# Minibinder design against a helix-hairpin-helix protein

The target is a helix-hairpin-helix DNA-binding motif class 1 domain-containing protein from Armatimonadota.

Target sequence: MTFTNREMAAVLFNIATVLRQSGNTNPFRTAAYERGARALMGLRHEVCDVLGSQEKVSFRRRQHIGKKLHAKIQEMARSGALGQYEAMLQDLPRHQRQLMLVPGIGPKTADLLYAATGIEQTADLVRAAREGRLRRVRGFGPKRTAQIAALPLPEDAAASRQLSLF

Starting binder sequence: MRLSDEELREQYLEFLYEEREDFLSELRESGMDSEEARRQAEEAFERFRRAYERELEEILRERRR

The predicted pose of the binder on its target:
Amino acid sequence: MTFTNREMAAVLFNIATVLRQSGNTNPFRTAAYERGARALMGLRHEVCDVLGSQEKVSFRRRQHIGKKLHAKIQEMARSGALGQYEAMLQDLPRHQRQLMLVPGIGPKTADLLYAATGIEQTADLVRAAREGRLRRVRGFGPKRTAQIAALPLPEDAAASRQLSLF
Amino acid sequence: MRLSDEELREQYLEFLYEEREDFLSELRESGMDSEEARRQAEEAFERFRRAYERELEEILRERRR
């Protein structure tokens, strides 16, 4: 699974938001995450579609993106994850830690979901999306709900594996 | 506010120092060891630096008011 430019930008914006809230990080490093996110949103093609080509070199050069940030973008585009981001989430409240693994969900949206529905795990969010329980939650229209509902659940794989085990 | 203007400038310089080392390490990893390659890397870093100089100036301006 790979990330789109929009999903990667959402992760970078979330990193900047968490760093600003903590107050323990060099503010220029925080700004670099935001610049990278905006650069991704401005691209005409998906980074995941051009991995290993000359286009990634041109993107870095034109957008003044440092080596470290470019490597993080490459990791996300290749794998659909960023280890630094997952480690950062471990220090957050449980609902934020779990829900912010879904690209596009930031700290405020995670708080809203928890307050409105009691949901604090990604699996329960996916189930709620599939069952139509996100209809009244601000920010969850049909498109976003459908994207969340399409995320894999452990029971999807477990149901298939259970047939083979018995 | 915890950071003085001087502490903020020190944070800016620390950030730039670390980023400059990243630009130079890219040159070494590419196997290019020419004077032109070094000049191009320094020029790329200078463009990078200008973007964040503007960031610093905006923060300092806002603090005066």

All structures, and all verdicts on whether a mutation strengthens, weakens or maintains binding, are computed rather than measured.

## The middle of helix 2

Round 1 makes the mutation A41N in the binder's second helix and is predicted to be beneficial. Neither alanine nor asparagine holds a steady contact with the target here, so direct contacts do not explain the gain, although binder Phe48 now rests against target Ile65. This variant becomes the parent sequence, on which further mutations are made and judged.

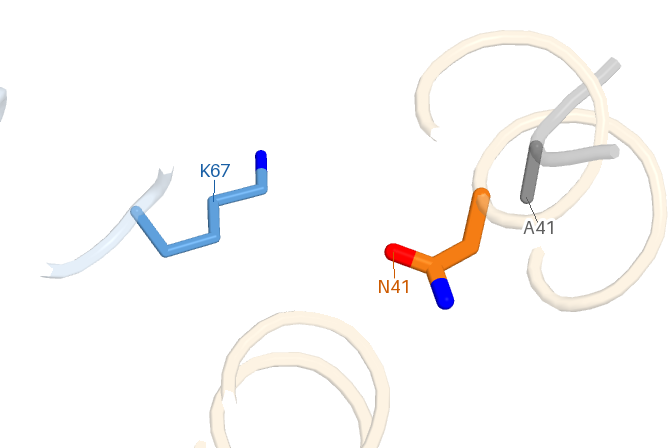
A41N near target Lys67, with the old side chain in gray, the new one in orange and the target in blue. Throughout, dashed lines are the polar contacts of just the one model drawn; a bond that most other predictions lack is treated as absent in the text.

## Helix 1 and the N-terminal loop

In round 2, F15A is predicted to be strongly deleterious and is discarded. Phe15, in the binder's first helix, lies against target Phe28, Arg29 and Ala32, and with alanine there the binder can no longer be placed reliably. A methyl group is probably too small to cover the surface that the ring buries.

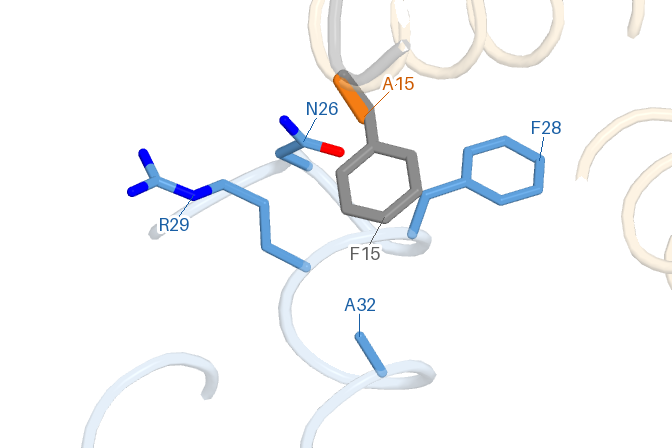
F15A with target Asn26, Phe28, Arg29 and Ala32.

Round 3 tries Q11N, also predicted to be strongly deleterious. Binder Gln11 hydrogen-bonds to target Asn26 through both backbone and side chain, and fits against target Asn26 and Pro27. Asparagine keeps the amide but is one methylene shorter, which may leave it out of reach of its partner. The variant has no convincing bound structure, and Gln11 stays.

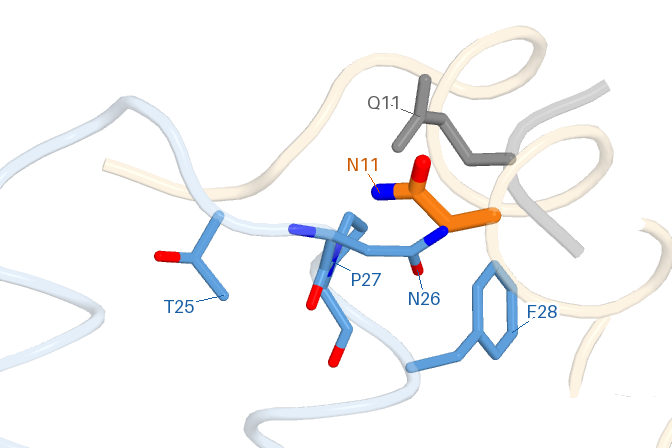
Q11N overlaid on the parent's pose, with target Thr25, Asn26, Pro27 and Phe28.

R2P, in round 4, is predicted to be neutral. Position 2 lies in the binder's N-terminal loop, where neither residue engages the target consistently. That probably explains why losing a charge and stiffening the backbone matter so little. The mutation is not carried forward.

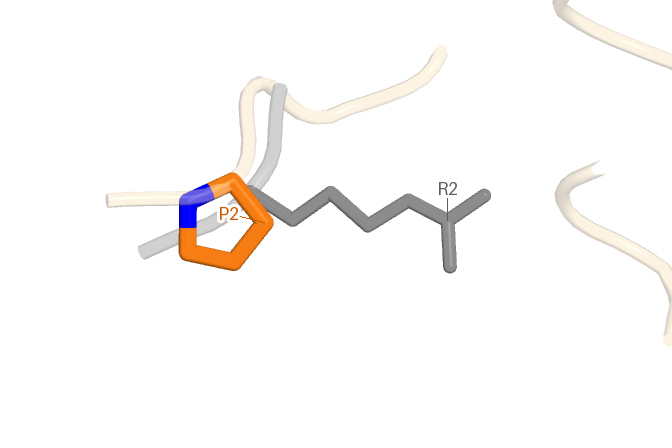
R2P, with no target residue near enough to be drawn.

For E19P in round 5, the predicted effect is strongly deleterious. Binder Glu19 only grazes target Arg29, Gly66 and Lys67, yet the proline variant has no dependable binding mode. The likely cause is the backbone: proline lacks the amide hydrogen needed within a helix, and a kink in helix 1 could displace the interface residues on either side. The parent sequence is unchanged.

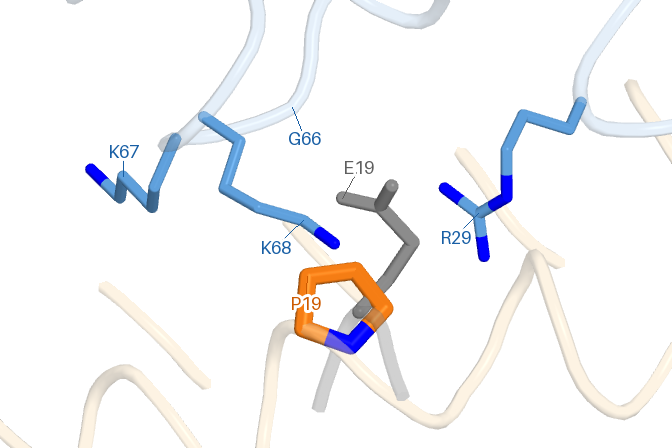
E19P superimposed on the parent's pose, with target Arg29, Gly66, Lys67 and Lys68.

## Helix 2 and the target's basic side chains

Round 6 introduces A51L, which is predicted to be neutral. Binder Ala51 touches target His64, and leucine keeps that contact while also reaching target Arg35. The added packing seems to be worth little, so alanine is retained.

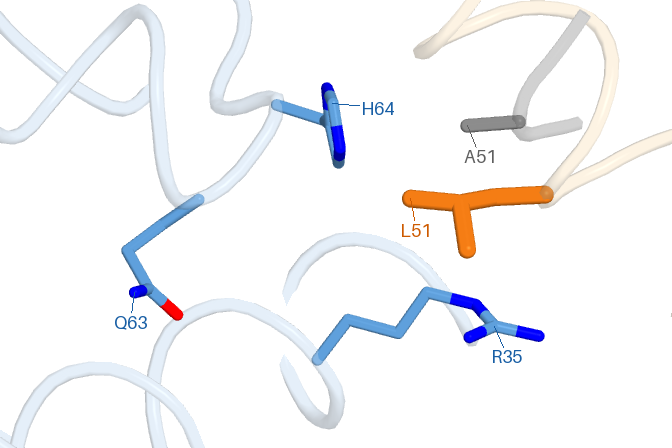
A51L with target Arg35, Gln63 and His64.

Round 7 introduces A44E, with a beneficial predicted effect. Binder Ala44 has no stable target contact, whereas glutamate forms a salt bridge with target Lys67. A longer, negatively charged side chain suits this basic patch, and the new pairing apparently outweighs the loss of contact between binder Glu55 and target Ala31. A44E joins A41N in the parent sequence.

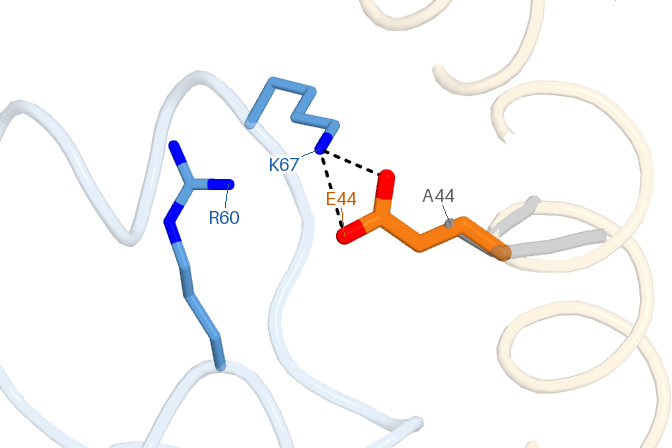
A44E with target Arg60 and Lys67.

The mutation in round 8, Y52R, is predicted to be deleterious. Binder Tyr52 sits against target Ala32, Arg35 and His64 and hydrogen-bonds to the His64 backbone. Arginine preserves that bond and still touches Arg35, but gives up the packing against Ala32 and His64 and brings a positive charge close to Arg35. Repulsion and poorer packing may both contribute, and tyrosine is kept.

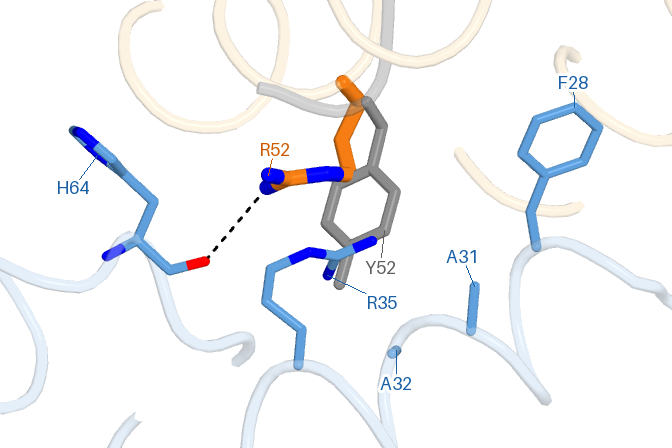
Y52R with target Phe28, Ala31, Ala32, Arg35 and His64.

## The target surfaces around Phe28 and Lys67

In round 9, L3F is predicted to be deleterious and is dropped. Leu3, in the binder's N-terminal loop, leans on target Pro27, and phenylalanine does the same. The contacts do not account for the difference, though the rigid ring may fit less comfortably.

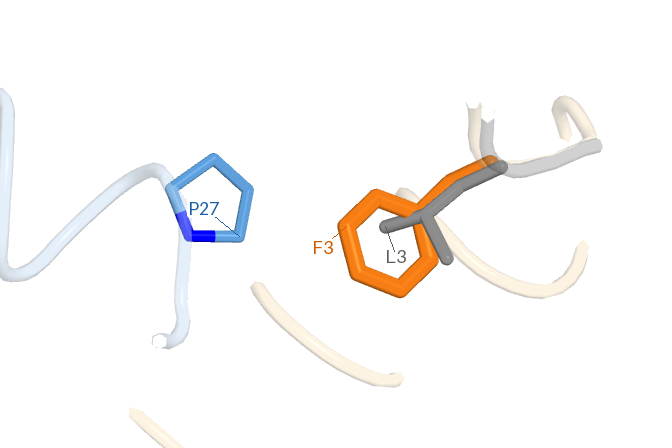
L3F with target Pro27.

Round 10 tests F15H, and the prediction is strongly deleterious. Where binder Phe15 covers target Phe28, Arg29 and Ala32, the histidine variant yields no trustworthy complex. Histidine is aromatic but smaller and more polar, which suggests that a flat ring alone is not enough. Phe15 remains.

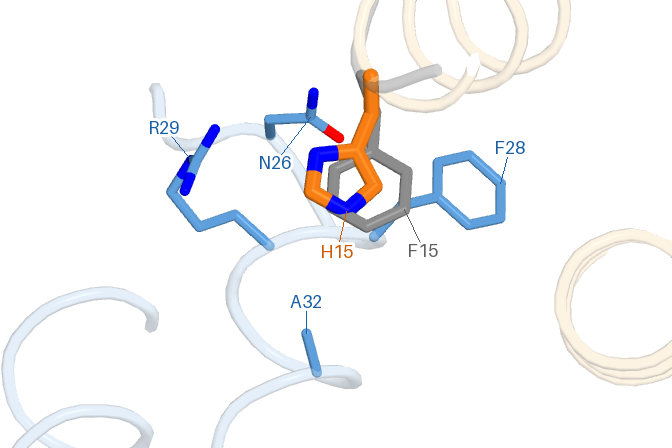
F15H with target Asn26, Phe28, Arg29 and Ala32.

F23A follows in round 11 and is predicted to be deleterious. Phe23, on binder helix 1, lies over target Gly66 and Lys67, while alanine makes no lasting contact. The salt bridge from binder Glu26 to target Lys67 also disappears, as does the hydrogen bond from binder Tyr52 to the backbone of target His64. Tyr52 bonds to target Arg35 instead, and binder Glu55 regains target Ala31. The ring may therefore help seat the wider interface, and it stays in the parent sequence.

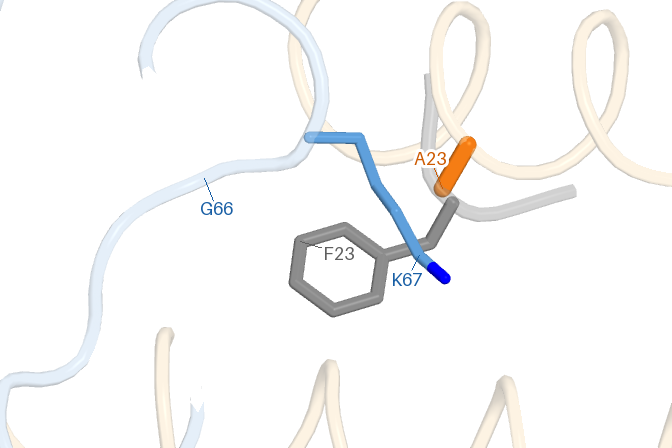
F23A with target Gly66 and Lys67.

Round 12 brings F15M, predicted to be strongly deleterious. Methionine is hydrophobic and fairly large, but the binder again lacks a reliable position on the target. Taken with the alanine and histidine results, this suggests that the surface formed by target Phe28, Arg29 and Ala32 calls for a side chain that is at once bulky, flat and nonpolar. The mutation is not adopted.

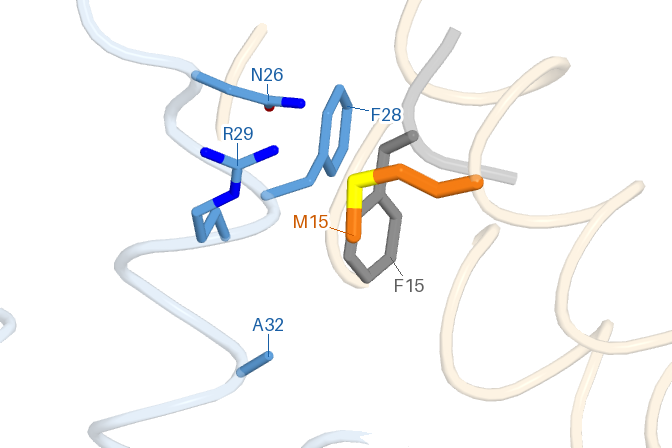
F15M with target Asn26, Phe28, Arg29 and Ala32.

## Positions facing target Lys67 and Arg35

In round 13, E26M has a deleterious predicted effect. Glu26, on binder helix 1, runs alongside target Lys67 and forms a salt bridge with it, and methionine keeps only the packing. Binder Phe23 also loses target Gly66, and binder Tyr52 loses its bond to the backbone of target His64. The cost could come from the missing charge or from these wider shifts. Glu26 is retained.

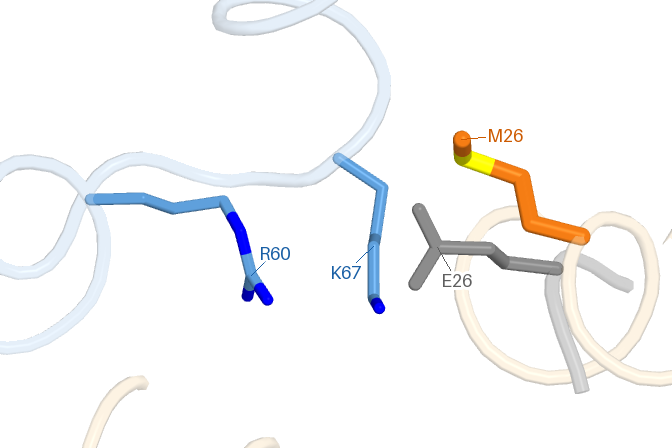
E26M with target Arg60 and Lys67.

E55L, the mutation in round 14, is predicted to be beneficial. Glu55, on binder helix 2, contacts target Phe28 and Arg35 and forms a salt bridge with the arginine. Leucine gives up the charge pair but still lies against both residues, and it is plausibly a better neighbor for the nonpolar Phe28 ring. Meanwhile, the backbone of binder Ala51 gains a hydrogen bond to target Arg35, perhaps replacing the lost polar partner, and binder Phe23 loses touch with target Gly66. E55L enters the parent sequence.

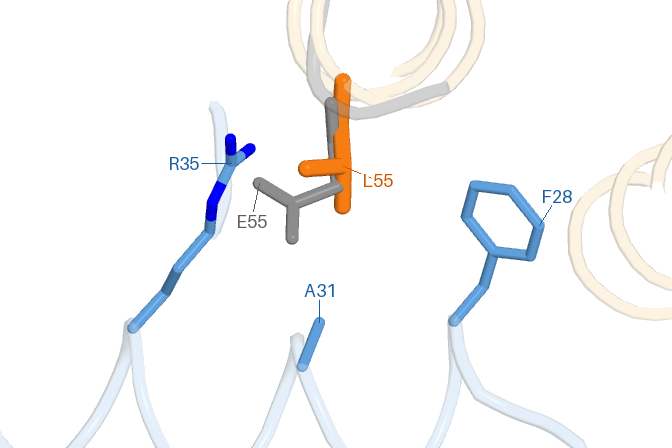
E55L with target Phe28, Ala31 and Arg35.

Round 15 repeats E26M on this new parent sequence, where it is predicted to be neutral. Methionine again touches target Lys67 without a salt bridge. Binder Ile59 gains contact with target Phe28, and binder Asp22 loses contact with target Lys67. This time the hydrogen bond from binder Tyr52 survives, which may explain the milder result and suggests that the value of Glu26 depends on its context. The mutation is not kept.

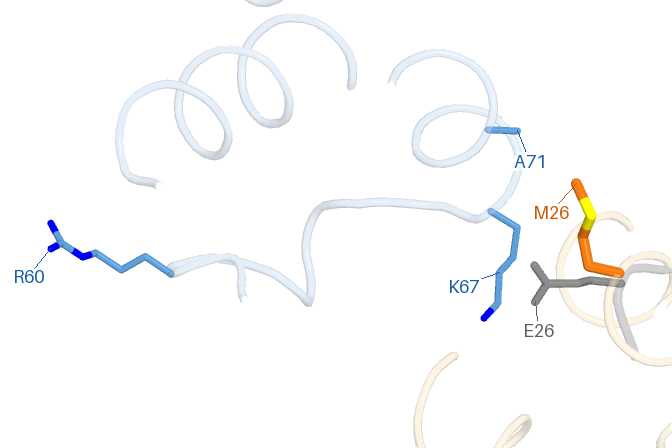
E26M with target Arg60, Lys67 and Ala71.

Round 16 makes A51E, which is predicted to be deleterious. Glutamate keeps the backbone hydrogen bond that binder Ala51 makes to target Arg35, adds a salt bridge to that arginine and touches target His64. Binder Gln11 and Ile59 also gain contact with target Phe28. However, binder Tyr52 loses both its packing and its hydrogen bond with target His64, and binder Leu55 parts from target Arg35. The new salt bridge seems to come at the expense of more useful neighboring contacts, so Ala51 stays.

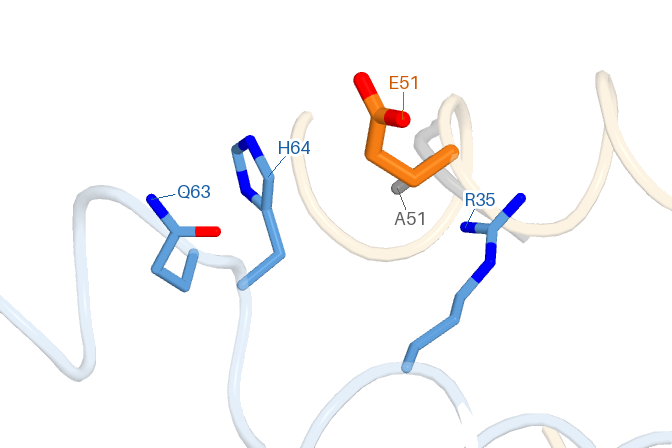
A51E with target Arg35, Gln63 and His64.

## The whole interface

The best design is the parent sequence from round 14. It carries A41N, A44E and E55L, which together are predicted to be strongly beneficial relative to the start.

Final binder sequence: MRLSDEELREQYLEFLYEEREDFLSELRESGMDSEEARRQNEEEFERFRRAYERLLEEILRERRR

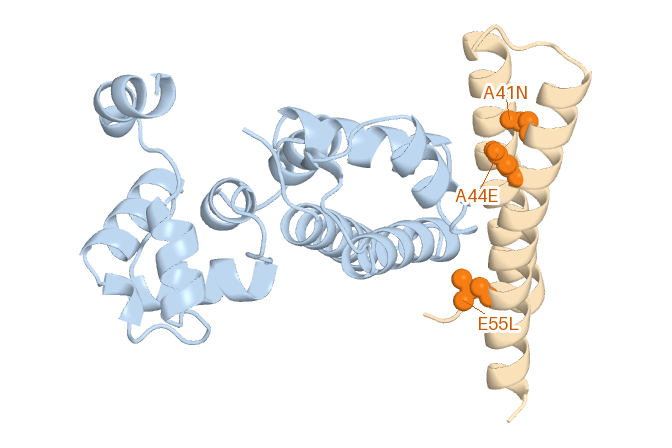
The final complex, with the target in pale blue, the binder in pale orange and the side chains changed by A41N, A44E and E55L as orange spheres.

The predictions favor a binder that surrounds target Phe28 with hydrophobic side chains, here Leu8, Tyr12, Phe15, Leu55 and Leu56. Phenylalanine is strongly preferred at binder position 15, and leucine is preferred to glutamate at 55. The adjoining target residues Asn26 and Pro27 are best served by glutamine at binder position 11 and leucine at 3. Binder Tyr52 spans target Ala32, Arg35 and His64, with alanine sufficient beside it at 51, while binder Phe48 and Phe23 cover the target stretch from His64 to Lys67.

Around this core, the models favor acidic side chains opposite the target's basic ones. Binder Glu18 pairs with target Arg29, Asp22 with target Lys68, Glu26 with target Lys67, and Glu44 with target Arg60 and Lys67, although the charge at 26 appears dispensable once Leu55 is present. Asparagine is favored over alanine at binder position 41, for no clear reason.

On the binder, the predictions argue against alanine, histidine or methionine at 15, a shorter amide at 11, proline at 19 within helix 1, phenylalanine at 3 and alanine at 23. Near target Arg35 they disfavor both arginine at binder position 52 and glutamate at 51, so even a complementary charge should be weighed against the packing and hydrogen bonds it may displace.